The target was the substrate-binding protein of a LysR family transcriptional regulator from Bacillota, possibly a single domain of it. Its site comprised an exposed strand edge, the helices beside it and several loops.

Target sequence: KLHIAISISPAFNIEHNSKVVPLEDESIDKKPLFKIHDIFVCGKKYKEKIKEKLDFEEIAKHPLILLERKSNSRKYVENYLISQGVSISPEFELGSHELLLEFAKINLGIASVTKEFAKEYLDNGSVFEIETIENIPPRSIGLCSLKNVPLSLAANKFLELIIEEI

The starting binder, a 68-residue minibinder: DLEEEAEALLGSVVVAEDDEDDIWIVLAGPSPGDAERQARLFPRHSPADGQDVRAFFYDRLLRALRRR

Structure prediction before any mutation:
């Protein structure tokens, strides 16, 4: 089972050289790759009941299937809706994107998902995107590395392979 | 096998997010822990989001490896 280990290193360098060095010596090279889009999806029975584009207020009236609050994706979507005057309260809070899609597939409500991660479910008709009047602003996925530090062999291979796939 | 290779390559990166909620795949330097040192420059990490991001890239890595 794949576990994504995101850790914050306690080995922060709290002391600099006697020379004050601008961030560029320890700075990150960033390369944006593509945009990701937060959308709402549902199963077939829900899709048949929804005949027109919905605003966020109308979406919030349905049972919502969301990631847990610790999820940054959940926070992003929830904060944006709040900025539009819409508060949300999920019927289901789940720990993974796959669970969001499975719950939506069996018509338990409307799920907030990342479109790019839902491609298989959308393509095979397991879930359907709900058209909305306004779109949640997209976010980016990108690559980063230490400036002027060569990549490990594995990181180089990762980069090479991923570039071909986007 | 290709699945083992994809897992190993995925193990060489860390998923991080910045204050603007963009997602960054941190590419490691050759030293152990380089990627984690770089990732600490980002204010937020999320295990749930990172899991979904890693699954997305795992699929892409497999596609690329199979093509070759």
């Amino acid at each position: 089972k794949l576990h994504i280990a995101i850790s914050i290193s306690p080995a922060f360098n709290i002391e600099h050289n006697s020379k004050v060095v601008p961030l560029e010596d320890e700075s990150i090279d960033k390369k944006p790759l593509f945009k990701i889009h937060d959308i709402f999806v549902c199963g077939k029975k829900y899709k048949e009941k929804i005949k027109e584009k919905l605003d966020f207020e109308e979406i919030a009236k349905h049972p919502l299937i969301l990631l847990e609050r610790k999820s940054n994706s959940r926070k992003y979507v929830e904060n944006y809706l709040i900025s539009q005057g819409v508060s949300i309260s999920p019927e289901f809070e789940l720990g993974s994107h796959e669970l969001l899609l499975e719950f939506a597939k069996i018509n338990l409500g409307i799920a907030s998902v990342t479109k790019e991660f839902a491609k298989e479910y959308l393509d095979n008709g397991s879930v359907f995107e709900i058209e909305t009047i306004e779109n949640i602003p997209p976010r980016s996925i990108g690559l980063c590395s230490l400036k002027n530090v060569p990549l490990s062999l594995a990181a180089n291979k990762f980069l090479e392979l991923i570039i071909e796939e986007i | 096998d290709l699945e083992e290779e994809a897992e190993a390559l995925l193990g060489s990166v860390v998923v991080a997010e910045d204050d603007e909620d963009d997602i960054w795949i941190v590419l490691a330097g050759p030293s152990p822990g380089d990627a984690e040192r770089q990732a600490r420059l980002f204010p937020r990490h999320s295990p749930a989001d990172g899991q979904d991001v890693r699954a997305f890239f795992y699929d892409r890595l497999l596609r690329a490896l199979r093509r070759r």

All structures and outcomes here were computed, and none was confirmed by experiment. In the starting model, the binder's second strand paired with the target's strand from S140 to C144. The binder's third helix lay across the target's F34, F117 and C-terminal helix, which the binder's first helix also touched. Each step was made on the incumbent, the best design up to that point.

The first step was L9I with R60K, and the predicted call was no difference. In the first helix, leucine had rested against the target's A154 and K157, while isoleucine reached K157 and F158. In the third helix, lysine lay against the target's E165 as arginine had. Both replacements conserved side-chain character, which probably explained the tie, and the starting design stayed.

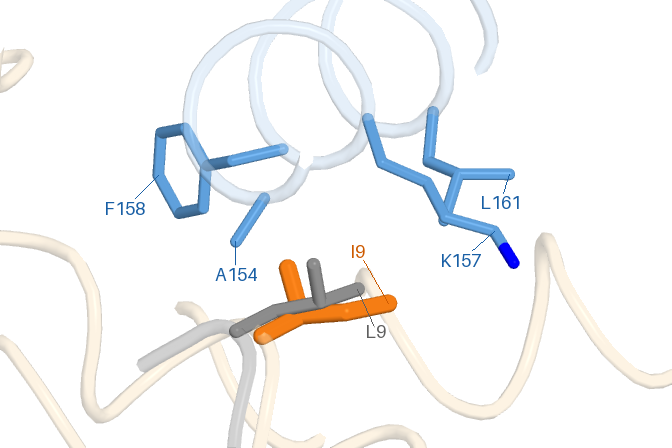
L9I beside the target's A154, K157, F158 and L161, with the old side chain gray, the new one orange and target residues blue. Here and below, any dashes link polar atoms that lie close in one sampled model; the text counts only contacts that most of the models share.

Given F42L and F56Y, the binder was expected to bind no differently. At loop position 42, leucine only grazed the target's K30 and C144, which the larger phenylalanine had covered. In the third helix, tyrosine kept the contacts with the target's F34 and F117, so that aromatic patch apparently had room for a hydroxyl. Neither replacement was kept.

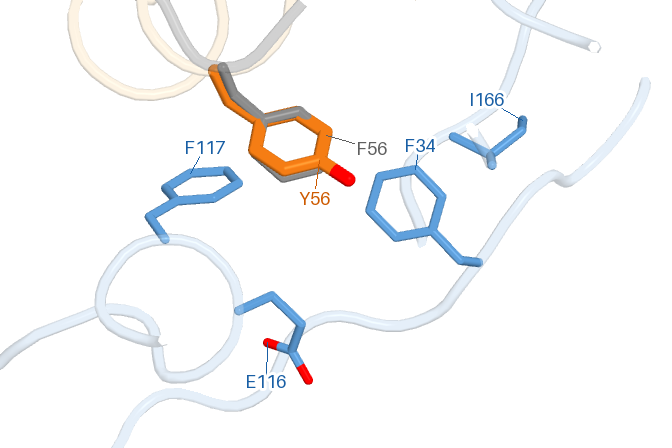
F56Y with the target's F34, E116, F117 and I166.

When L10Q and Q38R were made, predicted binding was poorer. Position 10, in the first helix, just brushed the target's F158 with either residue, and position 38, in the second helix, still lay against the target's L146. The binder moved, but these largely unchanged contacts did not explain the loss.

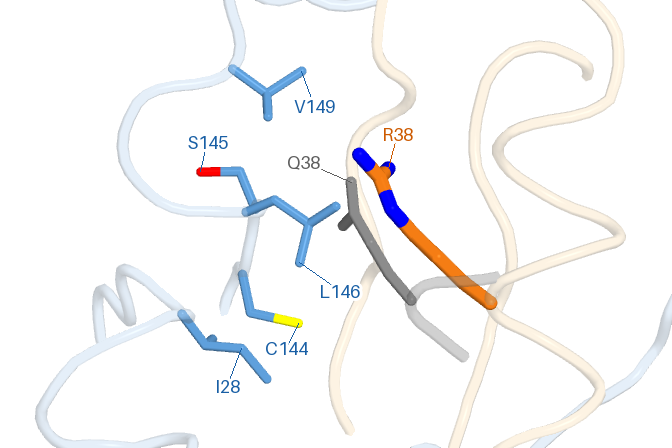
Q38R with the target's I28, C144, L146 and V149.

Once L9V and V53I were made, the modelled interaction was severely undermined. The shorter valine at 9 left the target's K157 for A155 and F158, keeping A154, while isoleucine at 53 in the third helix stayed on the target's F117. As the binder repositioned, its I25 and F57 lost the target's F158, and its A28 lost a backbone hydrogen bond to the target's S152. Either change in size could have disturbed the fit.

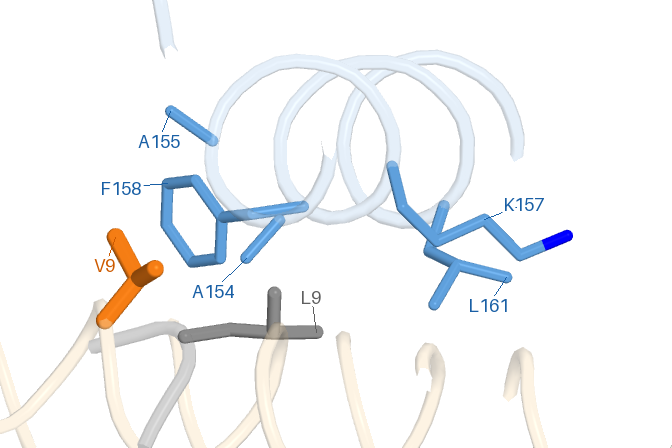
L9V with the target's A154, A155, K157 and F158.

R40S with P47G: no change in predicted binding. Serine in the second helix gave up arginine's contact with the target's F12, and loop position 47 had no lasting contact in either form. The binder's R67 gained a salt bridge to the target's E164. The F12 contact seemed dispensable in this pairing, and the incumbent stayed.

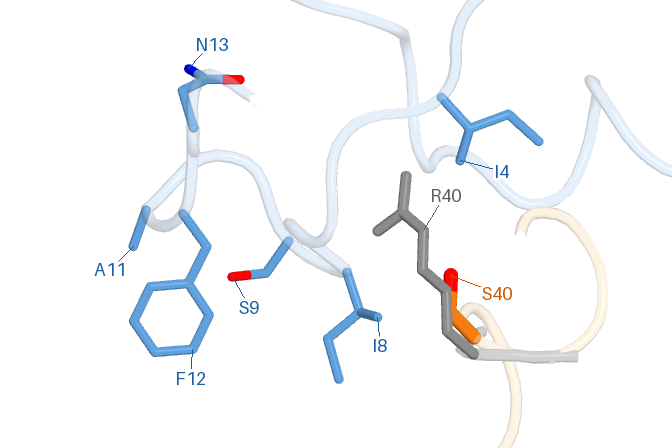
R40S with the target's I8, A11, F12 and N13.

For R40W with R67M, the predicted call was far worse. Tryptophan did not hold the target's F12, and neutral methionine in the third helix could not keep the salt bridge to the target's E165. The binder shifted, its Q38, L41 and A64 losing contact with the target's L146, I28 and E165 respectively. Since serine had also lost F12, tryptophan's bulk or the missing charge at 67 was the likelier cause.

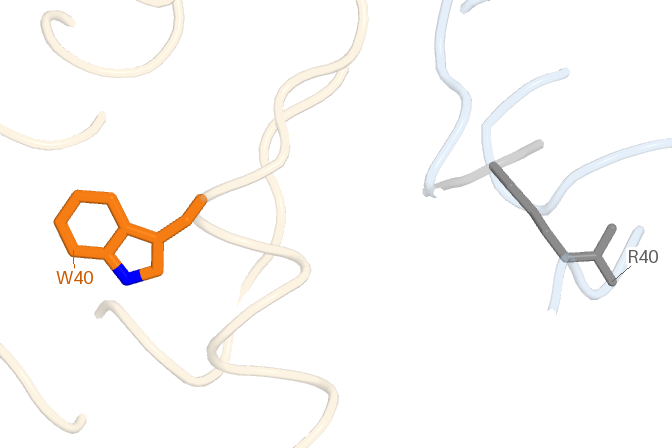
R40W, with the old binder overlaid on the new pose and no target residue near enough to draw.

With R54Q and R68H, the binder was expected to bind worse. Position 54 in the third helix made no steady contact before or after. The terminal R68 had formed salt bridges with the target's E160 and E164 and leaned on L161, whereas histidine merely skimmed L161 and E164. Being shorter and mostly uncharged, it probably suited this acidic patch less well.

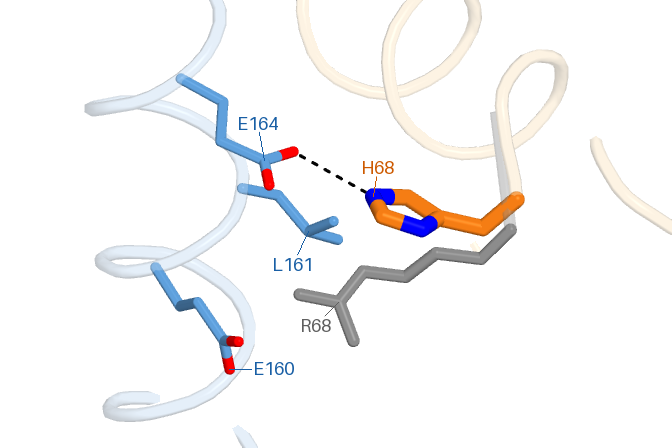
R68H with the target's E160, L161 and E164.

After L9N and P30N were made, computed binding was much poorer. Polar asparagine at 9 lost the target's A154 and only grazed K157, F158 and L161. In the loop after the second strand, asparagine at 30 gained a backbone hydrogen bond to the target's P150. The binder moved, and its R68 lost the salt bridge to the target's E164. Removing a hydrophobic side chain at 9 plausibly outweighed the new bond.

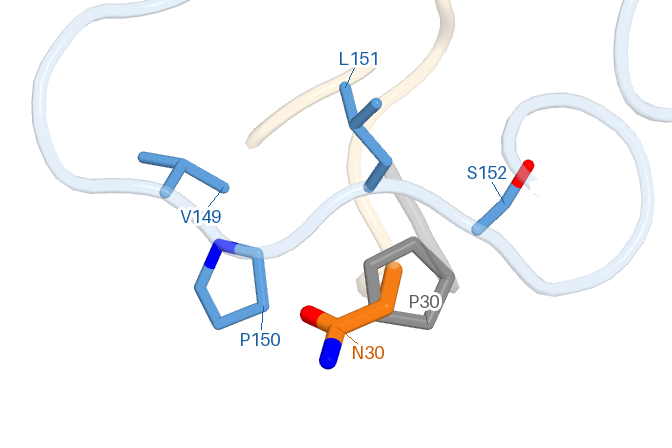
P30N with the target's V149, P150, L151 and S152.

Once D49H and R54V were made, the predicted interaction was about the same as the incumbent's. Aspartate in the third helix had hydrogen-bonded to the target's S71, N72 and S73, but histidine retained only a backbone bond to N72. Valine at 54 reached the target's F12. In the altered pose, the binder's D52 bonded to the target's S73 and its R63 paired with the target's E120, perhaps compensating. Neither replacement was carried forward.

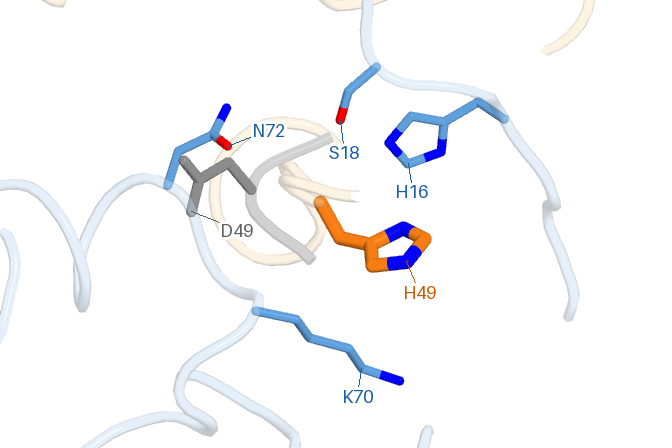
D49H near the target's H16, S18, K70 and N72, with the old binder overlaid on the new pose.

L9K with L27F: a far worse binder by prediction. The complex could not be modelled reliably, so the new contacts were unknown. L27, on the second strand, had nestled among the target's L143, L151, F158 and L159, where phenylalanine may have been too large. Lysine at 9 would also have brought a like charge toward the target's K157.

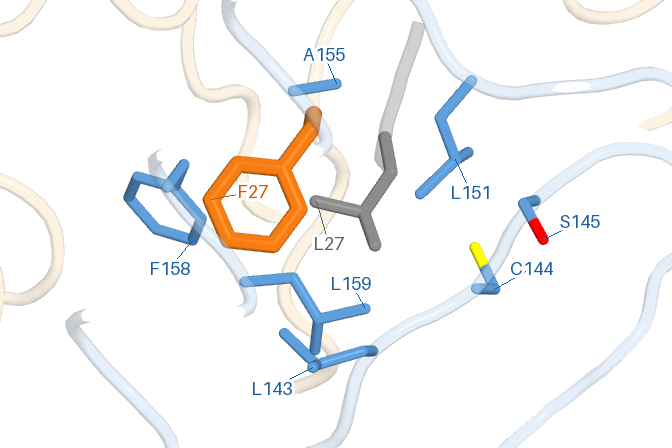
L27F among the target's L143, L151, F158 and L159, with the variant overlaid on the earlier design's pose.

F57L with L61F drew a predicted call of worse. In the third helix, F57 had spanned the target's F34, I141, F158 and I162, but leucine reached only I162. Phenylalanine at 61 kept the target's F158 and L161 and lost I162. The binder shifted, and its E17 left the target's N72. Moving the ring a turn along the helix apparently filled this hydrophobic surface less well.

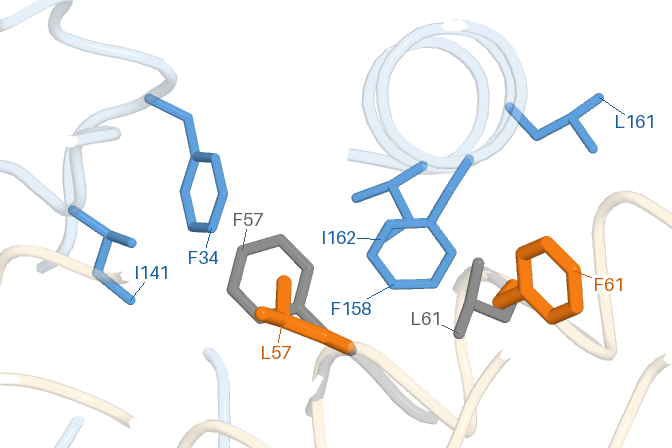
F57L and L61F with the target's F34, I141, F158, L161 and I162.

Given A28E and G29P, the binder was predicted to bind better. In the loop after the second strand, glutamate kept the backbone pairing with the target's S152, added a hydrogen bond from its own backbone and lay against that serine. Proline, like glycine, only skimmed the target's V149 to S152. The binder's P30 settled on the target's P150, and its S12 bonded to the backbone of the target's A155. Proline may have stiffened the loop, though the replacements were not tested separately. Both entered the incumbent.

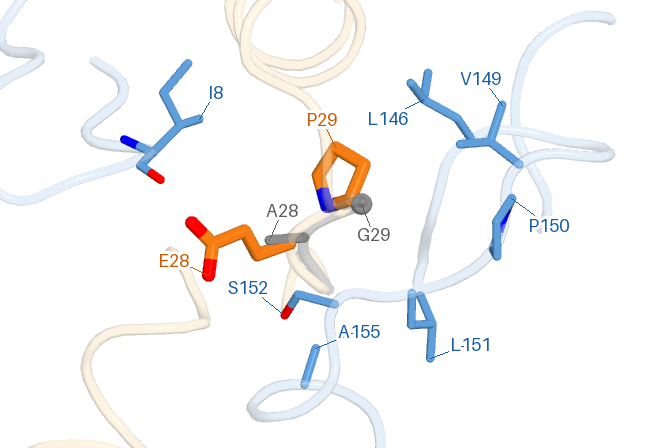
A28E and G29P with the target's L146, V149, P150, L151 and S152.

When P29K and A35M were made, expected binding was much poorer. Lysine lost proline's light touch on the target's loop, and position 35 in the second helix had no stable contact either way. The binder moved, and its S12 came away from the target's A154 and A155. This fitted a shape-setting role for proline, although methionine's extra bulk could have contributed.

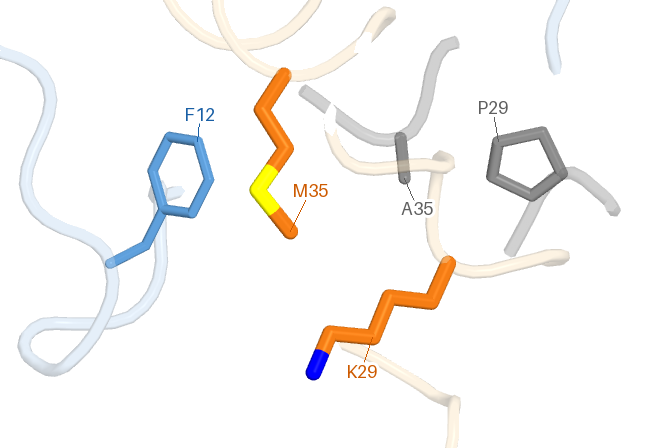
P29K and A35M with the target's F12, the old binder overlaid on the new pose.

Once V13P and E17K were made, the computed interaction was badly weakened. Both lay in the first strand. Proline lost valine's contact with the target's F158, and lysine still touched the target's N72 but without glutamate's hydrogen bond. The binder's S12 again left the target's A154 and A155 as the pose changed. Proline lacks a backbone NH and may have distorted the strand.

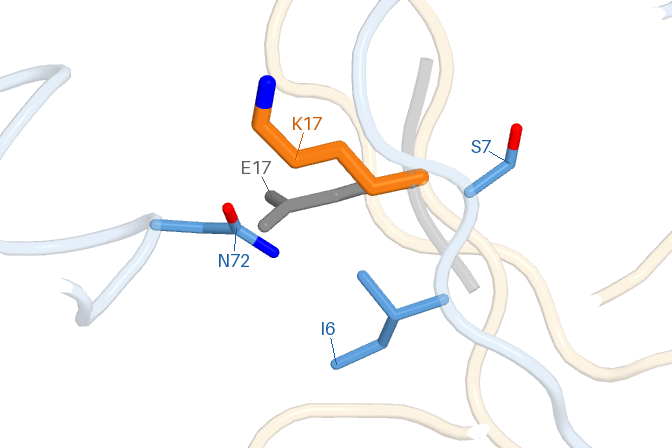
E17K with the target's I6, S7 and N72.

S12R with F42Y: a much worse binder in the model. At the end of the first helix, arginine kept the target's A154 but lost serine's contact and hydrogen bond with A155. Tyrosine at 42 met the target's I28 and C144 just as phenylalanine did in the incumbent. The contacts suggested that arginine was too large for the space, though a cost from tyrosine's hydroxyl could not be excluded.

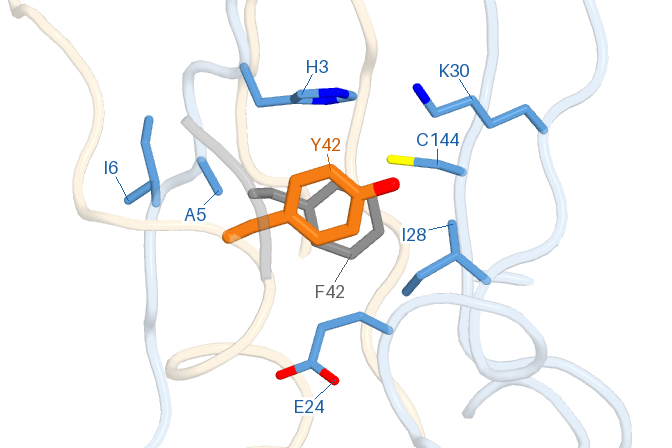
F42Y with the target's I28, K30 and C144.

For E20D with P30A, the predicted call was better. Loop position 20 had no sustained target contact with either acid. Alanine at 30 gave up proline's contacts with the target's L151 and S152 but made a backbone hydrogen bond to P150, using an NH that proline lacks. That bond may have helped, although asparagine had made it too in a losing pair. The binder's E28 and D52 lost some hydrogen bonding to the target's S152 and H97 respectively. Both replacements were carried forward.

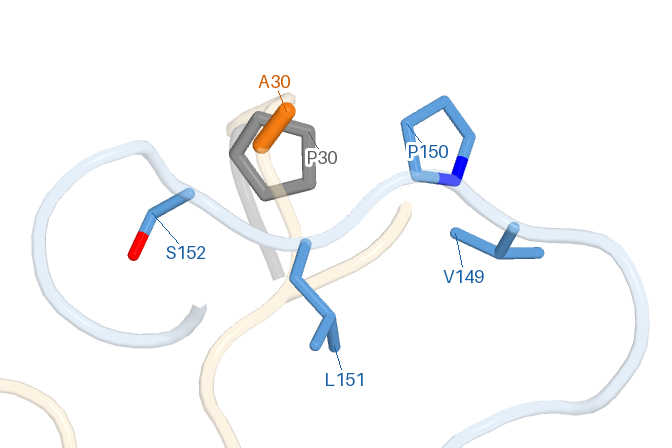
P30A with the target's V149, P150, L151 and S152.

With P29E and Q38F, the binder was expected to bind far worse. Glutamate left the target's loop and just grazed its H3. Phenylalanine at 38 added the target's I28 and C144 to L146, but the binder shifted, its E28 losing the backbone pairing with the target's S152 and its S12 leaving the target's A155. As with P29K, losing proline may have unsettled the loop, though the new ring could also have displaced it.

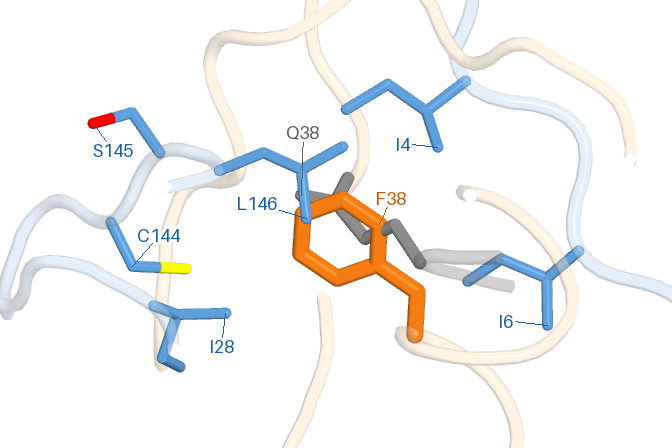
Q38F with the target's I28, C144, S145 and L146, the old binder overlaid on the new pose.

When E17A and I23L were made, predicted binding was comparable. Alanine still touched the target's N72 without a hydrogen bond, and the binder's D21 supplied one instead. On the second strand, leucine preserved the backbone pairing with the target's S140 and G142 and the contact with I141. The E17 bond thus seemed replaceable, which pointed to proline or the added positive charge in the V13P and E17K loss. The incumbent stayed.

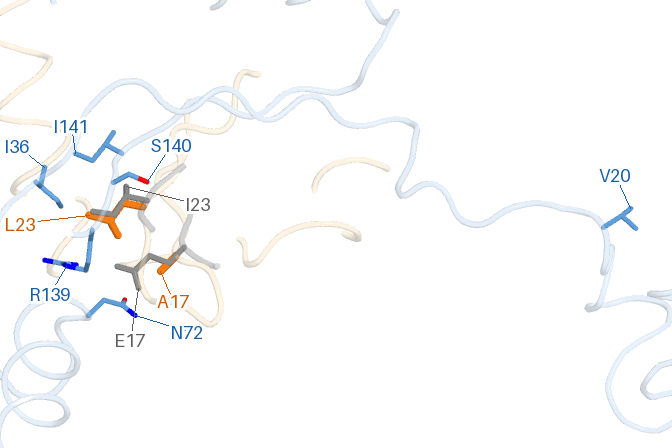
I23L and E17A with the target's N72, R139, S140 and I141.

Once F57V and L61M were made, the modelled interaction was weakened. Valine reached only the target's F158, giving up F34, I141 and I162, while methionine kept leucine's contacts with the target's F158, L161 and I162. As with F57L, a smaller side chain at 57 probably left this surface underfilled.

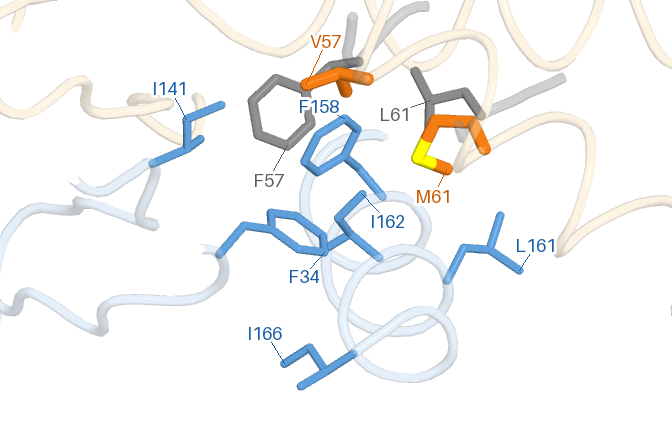
L61M and F57V with the target's F34, I141, F158, L161 and I162.

The best design overall carried E20D, A28E, G29P and P30A. It was predicted to bind better than the start, with a confidently modelled interface.

Final sequence: DLEEEAEALLGSVVVAEDDDDDIWIVLEPASPGDAERQARLFPRHSPADGQDVRAFFYDRLLRALRRR

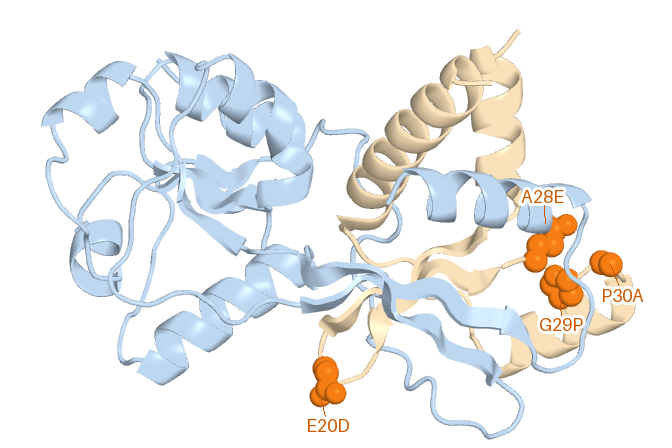
The final complex, with the target pale blue, the binder pale orange and side chains that differ from the start as orange spheres.

The predictions favored a binder whose residues 23 to 27 paired with the target's S140 to C144, followed by a loop that bonded through its backbone to the target's S152 and P150. Glutamate, proline and alanine at 28 to 30 served that loop best. Around the target's F158, the models favored hydrophobic side chains of matched size at binder positions 13, 25, 27, 57 and 61, notably phenylalanine at 57. They also favored leucine or isoleucine at 9, a small serine at 12, an aromatic ring at 56 against the target's F34 and F117, and arginines at 67 and 68 facing the target's E160, E164 and E165. Binder positions 17, 23, 40, 42 and 49 each tolerated some change.

The predictions disfavored designs with a shorter or polar residue at binder position 9, a smaller one at 57, added bulk at 12, 27 or 38, proline at 13, loss of proline at 29, or loss of the terminal positive charges. Because every step paired its replacements, these preferences for individual positions remained inferences.